Student: How can a nanobody grip a surface where oily side chains sit right beside acidic and basic ones? The target is a bacterial RNA-binding S4 domain-containing protein.

Its sequence is: MSVRIDKFVWFTRLAKTRSIATEQVKKGKVKLNGVSVKPAREVKEGDEIGIVKHTSVFTYKVKALLNNRVGAKLVEDYLIDTTNPEELEKYKTYQTAQSAYRHRGTGKPSKKDRRELDAFLKRKF

The starting nanobody is: QVQLVESGGGLVQAGGSLRLSCAASGSPLVGYAVGWYRQAPGKQREVVATSFYNGRTKYADSVKGRFTISRDNDKNTVDLQMNNLKPEDTADYYCRAFNLFLFFPTKDYWGQGTQVTVSS

Predicted complex (target, then binder):
């Protein structure tokens, strides 16, 4: 089985839409084994996917391939979260500061996105 | 599905040591972050130590230097070596396996707990 990285990122919910997945890969916000790649680059088991958000890099090891978008509860069948915990703390700090700024600006995130981010920021690990 | 069973709790005198073990079945722990948590009577549950993917670890300040978390992927276990135990370490100790996915709910798996009592 072969899967393009832009589809894979969408299938595993690392991006919310297929268009966003392709755009993020083009912008170099999706890394394959540490480097930027074209959206058509194929992913294989054992590859590392890096998702760049602000200055933080979230990393995931490809556990298995898939051919369609799956529900959130199934994502762990395809990905192992390998993110360095320092990246998580850095992102929490950034998002706390950014959240204060957003109260004065446009509300770009959806209501669901906001609930998910708030839940993440409160997790203890 | 992951099922977790803690063992190794008991009564120990202050200054002594205990080794807790968290054994998993159903799925390999290699794909999860695994933490030890504790809850003393009348207190909130707190994180004690966490083992992340790639062997990175994190400790609560109150146990740093005394406790060591270790992972054995072949045995599918995560252990907590507790040295120089103090009465304030008395608590129920719980093992937790979890995933850290940025923008969707995580699955949490908890063991039933093992009691540690440290006497003066």
């Amino acid at each position: 089985m072969s899967v393009r990285i832009d589809k894979f990122v969408w299938f595993t919910r690392l991006a919310k839409t297929r268009s966003i997945a392709t755009e993020q890969v083009k912008k170099g916000k999706v890394k394959l084994n540490g480097v930027s790649v074209k959206p058509a680059r194929e992913v294989k088991e054992g590859d590392e996917i890096g998702i760049v958000k602000h200055t933080s890099v979230f990393t995931y090891k490809v556990k298995a391939l898939l051919n369609n978008r799956v529900g959130a509860k199934l994502v762990e069948d395809y990905l192992i979260d390998t993110t360095n915990p320092e990246e998580l703390e850095k992102y929490k700090t950034y998002q706390t500061a950014q959240s204060a700024y957003r109260h004065r600006g446009t509300g770009k995130p959806s209501k669901k996105d906001r609930r998910e981010l708030d839940a993440f920021l409160k997790r203890k690990f | 599905q992951v099922q977790l069973v803690e063992s190794g709790g008991g009564l120990v005198q202050a200054g002594g040591s205990l080794r807790l073990s968290c054994a998993a079945s159903g799925s390999p722990l290699v794909g999860y972050a695994v933490g030890w948590y504790r809850q003393a009577p009348g207190k909130q549950r707190e994180v004690v130590a966490t083992s992340f993917y790639n062997g990175r670890t994190k400790y609560a300040d109150s146990v740093k230097g005394r406790f060591t978390i270790s992972r054995d992927n072949d045995k599918n276990t995560v252990d907590l070596q507790m040295n120089n135990l103090k009465p304030e370490d008395t608590a129920d100790y719980y093992c937790r396996a979890f995933n850290l996915f940025l923008f969707f709910p995580t699955k949490d798996y908890w063991g039933q707990g093992t009691q540690v009592t440290v006497s003066s």

Tutor: It has to cover the oily parts without leaving buried charges unpaired. Every structure and ranking here is a model's prediction, with no experiment behind it. Numbering runs sequentially along each chain, without an antibody scheme. Each design is built on the reference, the best so far, and compared with it.

Student: What happens with R96->T and N99->K in the nanobody's CDR3?

Tutor: That design ranks lower. In the reference, R96 hydrogen-bonds to the backbone of target K124, and N99 to target E76 and R123. Threonine may be too short to reach, but the model cannot place this variant reliably, and either change could be responsible.

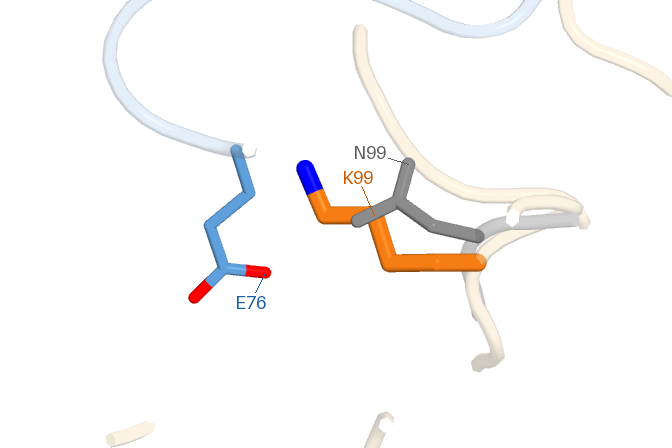
N99->K is shown near E76, with the old side chain gray, the new one orange and target residues blue. Here and below, any dashes link polar atoms that lie close in one sampled model; only those that persist from model to model count as bonds in the text.

Student: How about Y53->R in CDR2 with F103->Y in CDR3?

Tutor: It ranks far lower, with no dependable binding mode. Y53 normally rests on target I80 and T82, and F103 on target L14 and K53. Arginine may suit that partly oily strand poorly, though the pairing leaves the cause open.

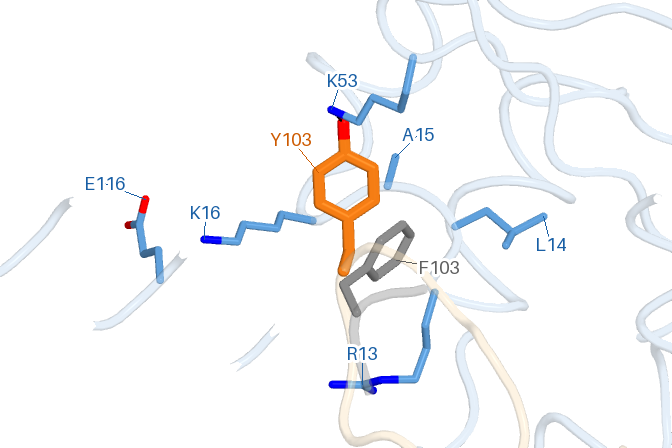
F103->Y is shown with target R13 to K16 and K53.

Student: And F101->Q alone, in CDR3?

Tutor: Lower again. The F101 ring nestles among target Y60, V75, E76 and L79. With glutamine the placement becomes uncertain, suggesting that this mostly hydrophobic patch needs a nonpolar partner.

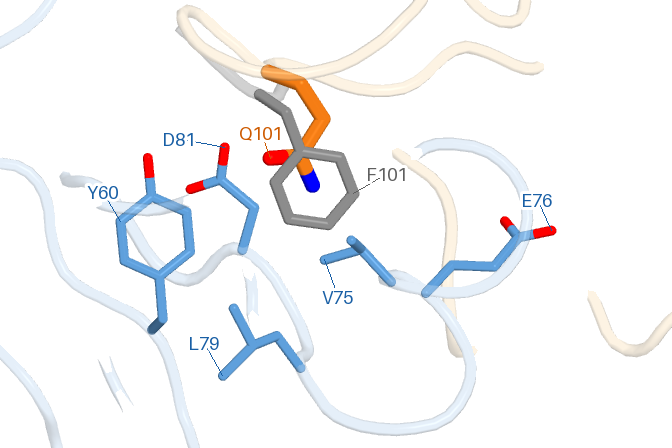
F101->Q is shown among target Y60, V75, E76 and L79.

Student: What about A33->R in CDR1, with F104->A and K107->R in CDR3?

Tutor: This design ranks higher and becomes the reference. Where A33 had no lasting contact, R33 forms a salt bridge with target D81. A104 keeps target A72 but gives up R13 and V75. R107 still hydrogen-bonds to the target's K73 backbone, without the lysine's bridge to E76. Binder R56 also gains a bridge to target E86. The new charge pairs may help, but no change is isolated.

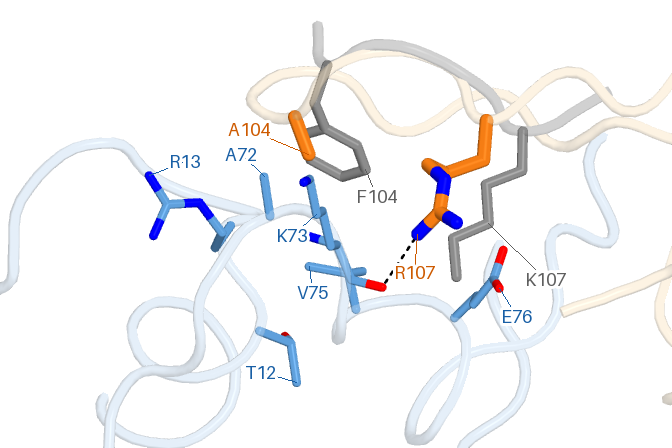
F104->A and K107->R are shown near target R13, A72, K73, V75 and E76.

Student: Suppose we take Y53->N, with N99->D and T106->N in CDR3?

Tutor: The design ranks far lower. In the reference, Y53 covers target I80 and T82 and hydrogen-bonds to K61, N99 lies against target D81, and T106 bonds to target R123. The variant's position is unresolved, but losing the ring and putting an acid beside D81 are both plausible costs.

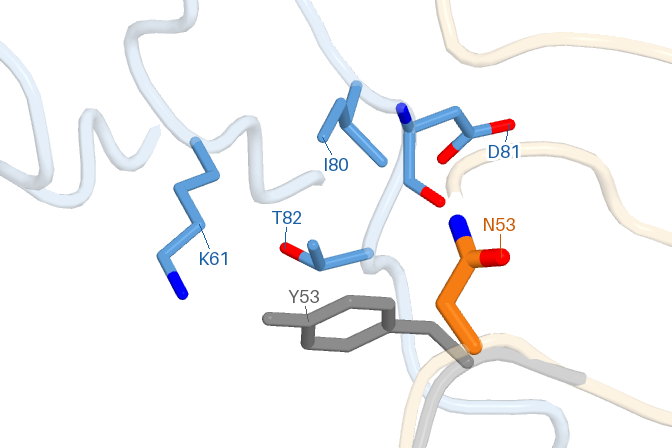
Y53->N, overlaid on the earlier design's pose, is shown near target K61, I80 and T82.

Student: How do R56->Y in CDR2 and F103->D fare?

Tutor: They rank lower. Y56 loses the arginine's contact with target P85 and its bridge to E86. D103 finds a salt bridge to target R69 and stays beside R13 and K16, but leaves L14, A15 and K53, which the ring touched. The new charge pair apparently doesn't cover the combined losses.

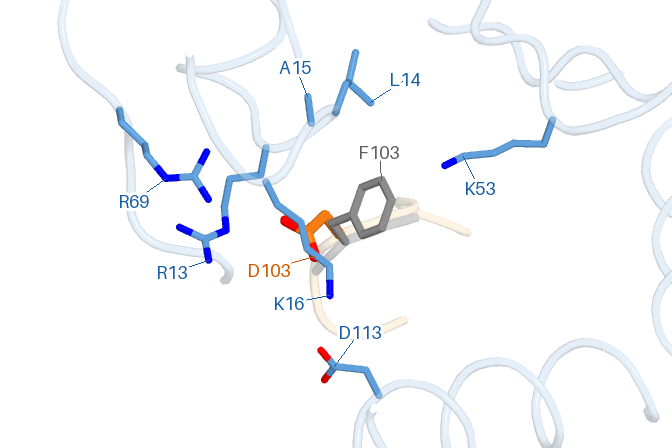
F103->D is shown with target R13 to K16, K53 and R69.

Student: And F52->A in CDR2 with F98->E in CDR3?

Tutor: That pair ranks far lower, and no trustworthy complex emerges. F52 sat against target P85 and F98 against target F125. Removing both rings probably strips away useful nonpolar contact.

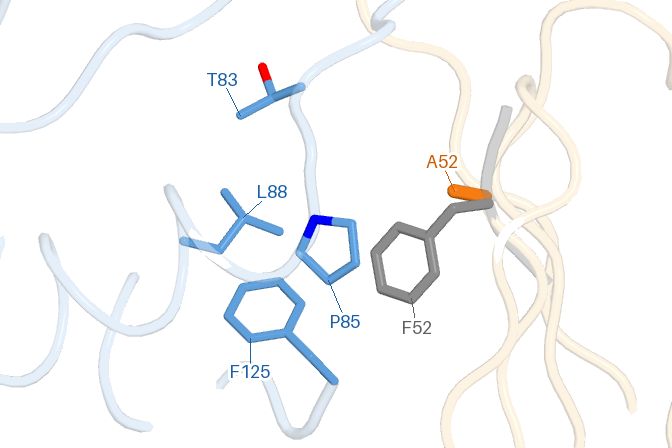
F52->A, overlaid on the earlier design's pose, is shown near target P85, L88 and F125.

Student: What of F52->Y, Y53->R and F103->G together?

Tutor: The ranking is lower, and the docking uncertain. The reference has F52 on target P85, Y53 on K61, I80 and T82, and F103 along R13 to K16. Both designs with R53 fall, which casts suspicion on it, though it never appears alone.

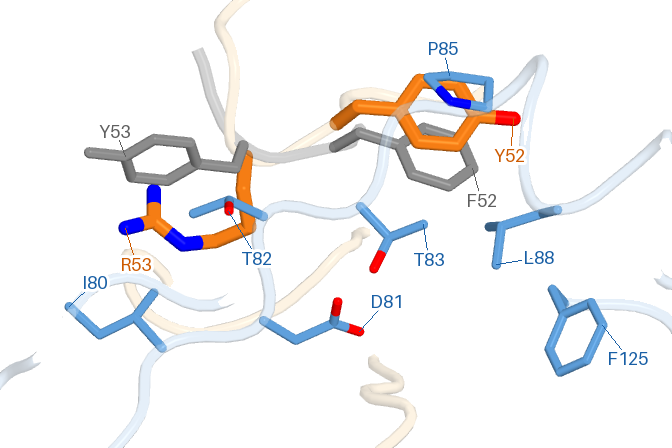
Y53->R and F52->Y are shown near target I80 to T83 and P85.

Student: Does V30->Q in CDR1 matter?

Tutor: It ranks about the same. Neither side chain keeps hold of the target, which probably explains the indifference.

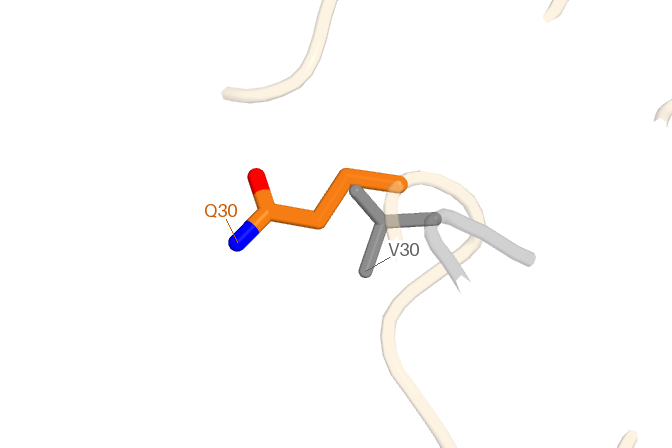
V30->Q is shown, with no target residue close enough to draw.

Student: And F52->Y by itself?

Tutor: The ranking is essentially unchanged, so the reference stays. The ring still meets target P85, and tyrosine adds a hydrogen bond to the F125 backbone. An extra bond need not pay, perhaps because the partners must give up water to form it.

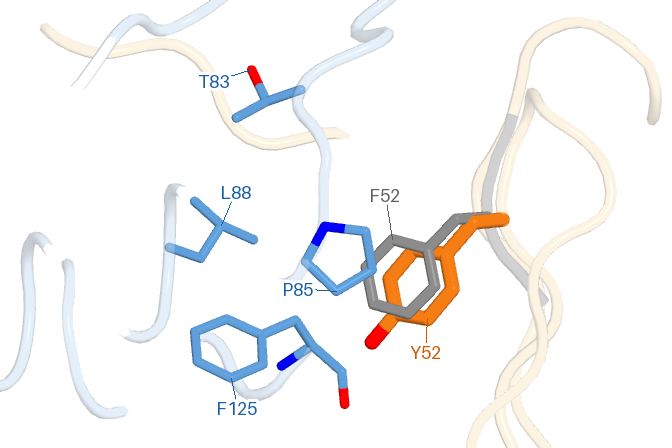
F52->Y is shown near target P85, L88 and F125.

Student: What comes of Y32->N in CDR1, K58->E in CDR2, F98->K and F103->Y?

Tutor: This design ranks higher and takes over as the reference. The nanobody shifts on the target. Y32 bonded to target E76, whereas N32 pairs backbone to backbone with D81 and bonds to the T83 backbone. E58 drops the lysine's bridge to target E89, and K98 hydrogen-bonds to the target's K122 backbone where F98 leaned on F125. Y103 keeps target R13 to K16 and hydrogen-bonds to K53, while binder R33 loses its bridge to D81. The new fit may matter more than any single change.

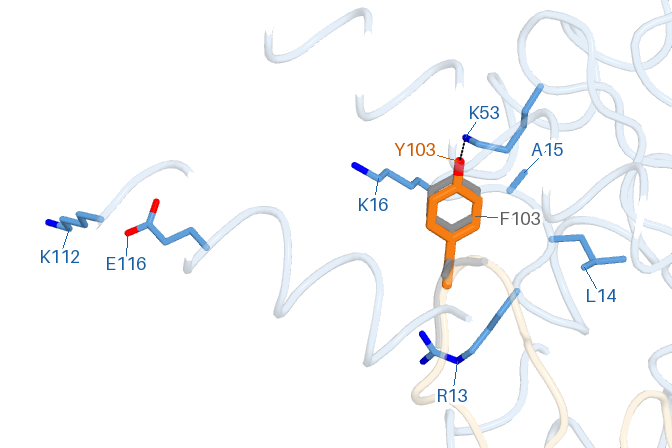
F103->Y is shown with target R13 to K16 and K53.

Student: What about P28->I in CDR1 with Y103->G?

Tutor: It ranks far lower. P28 only grazed target K63, and I28 now contacts E76. Glycine merely brushes target R13, abandoning the rest of that loop and K53. The missing ring is a plausible cost, but it is not isolated.

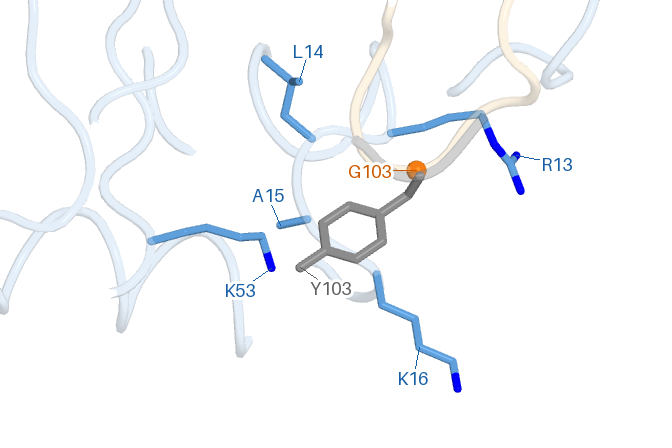
Y103->G is shown with target R13 to K16 and K53.

Student: And P28->I and Y103->G with R56->V and L100->F, the latter in CDR3?

Tutor: That ranks about level with the reference, which stays. I28 and G103 scarcely reach the target, and V56 lets go of P85 and E86. F100 keeps the backbone hydrogen bonds to target Y60 and D81 but loses the leucine's packing against F58, K124 and F125. These contacts don't explain the recovery, which shows that a ring at 103 is not always required.

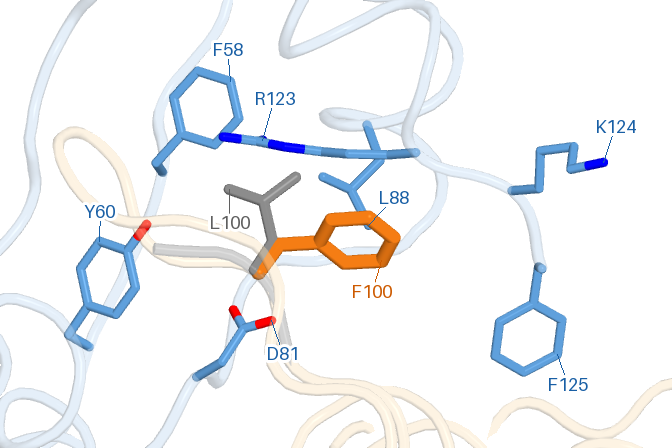
L100->F is shown among target F58, Y60, D81, K124 and F125.

Student: What does R56->K do alone?

Tutor: It ranks higher, giving a new reference. Lysine keeps both the contact with target P85 and the bridge to E86. Elsewhere, binder K98 gains a hydrogen bond to the target's R123 backbone, and T106 meets target K124. The slimmer side chain may let the loops settle differently, though its own contacts don't show why.

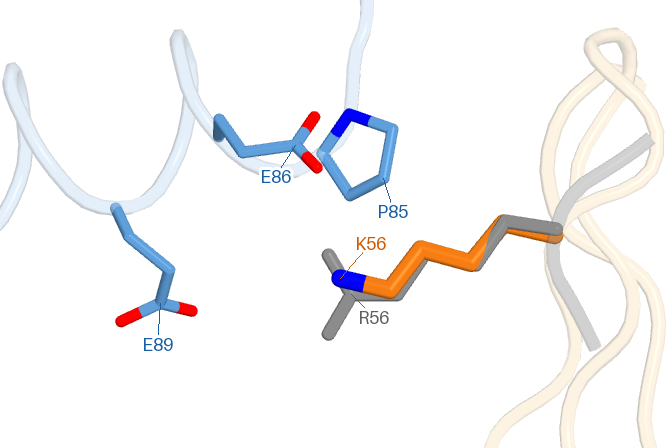
R56->K is shown with target P85, E86 and E89.

Student: And L29->S in CDR1 with F52->Y?

Tutor: Together they rank higher and are kept. S29 largely withdraws from target I80, which leucine rested on, while Y52 stays on P85 as phenylalanine did. Binder P28 settles against target K63, and Y103 gains a backbone hydrogen bond to R13, although the recent K98 and T106 contacts disappear. F52->Y was neutral earlier, so serine may be responsible, but the background differs.

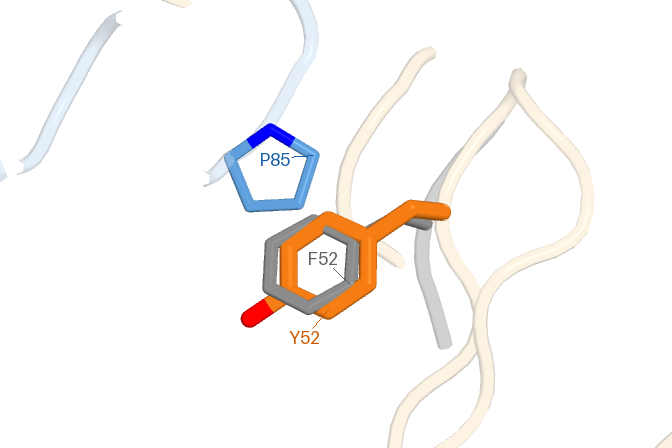
F52->Y is shown beside target P85.

Student: Which design is best overall?

Tutor: That last one, which ranks far higher than the start and has a confidently predicted interface.

Its sequence is: QVQLVESGGGLVQAGGSLRLSCAASGSPSVGNRVGWYRQAPGKQREVVATSYYNGKTEYADSVKGRFTISRDNDKNTVDLQMNNLKPEDTADYYCRAKNLFLYAPTRDYWGQGTQVTVSS

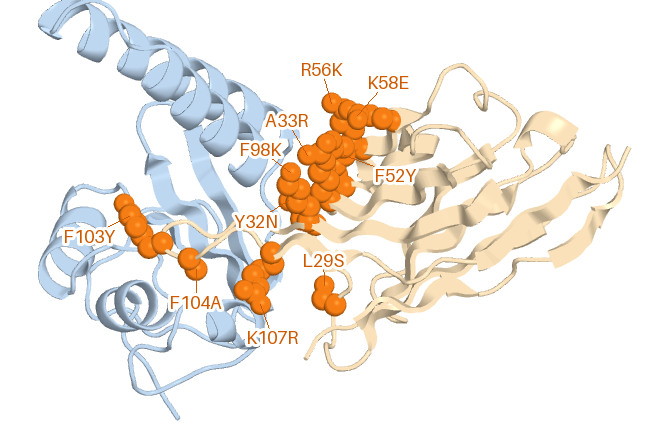
The whole final complex is shown, with the target pale blue, the binder pale orange and side chains that differ from the start as orange spheres.

Student: So what does this target want from a binder?

Tutor: The predictions favor a hydrophobic CDR3 tip with polar contacts around it. F101 covers target Y60, V75 and L79, L102 meets L14, I51 and F58, and the backbone at 100 bonds to Y60 and D81. Y103 suits the target's R13 to K16 loop and K53, though it is dispensable in one setting. A small residue fits at 104, and R107 and Y109 engage target E76.

Outside CDR3, they favor N32 beside target D81 and T83, a ring at 52 on P85, tyrosine at 53 on I80 and T82, and lysine at 56 paired with E86.

The clearest thing to avoid is a polar replacement such as glutamine at 101. Designs that remove the ring at 52 or 53, or put an acid at 99 or 103, also rank lower, but always with other changes, so those warnings are less certain.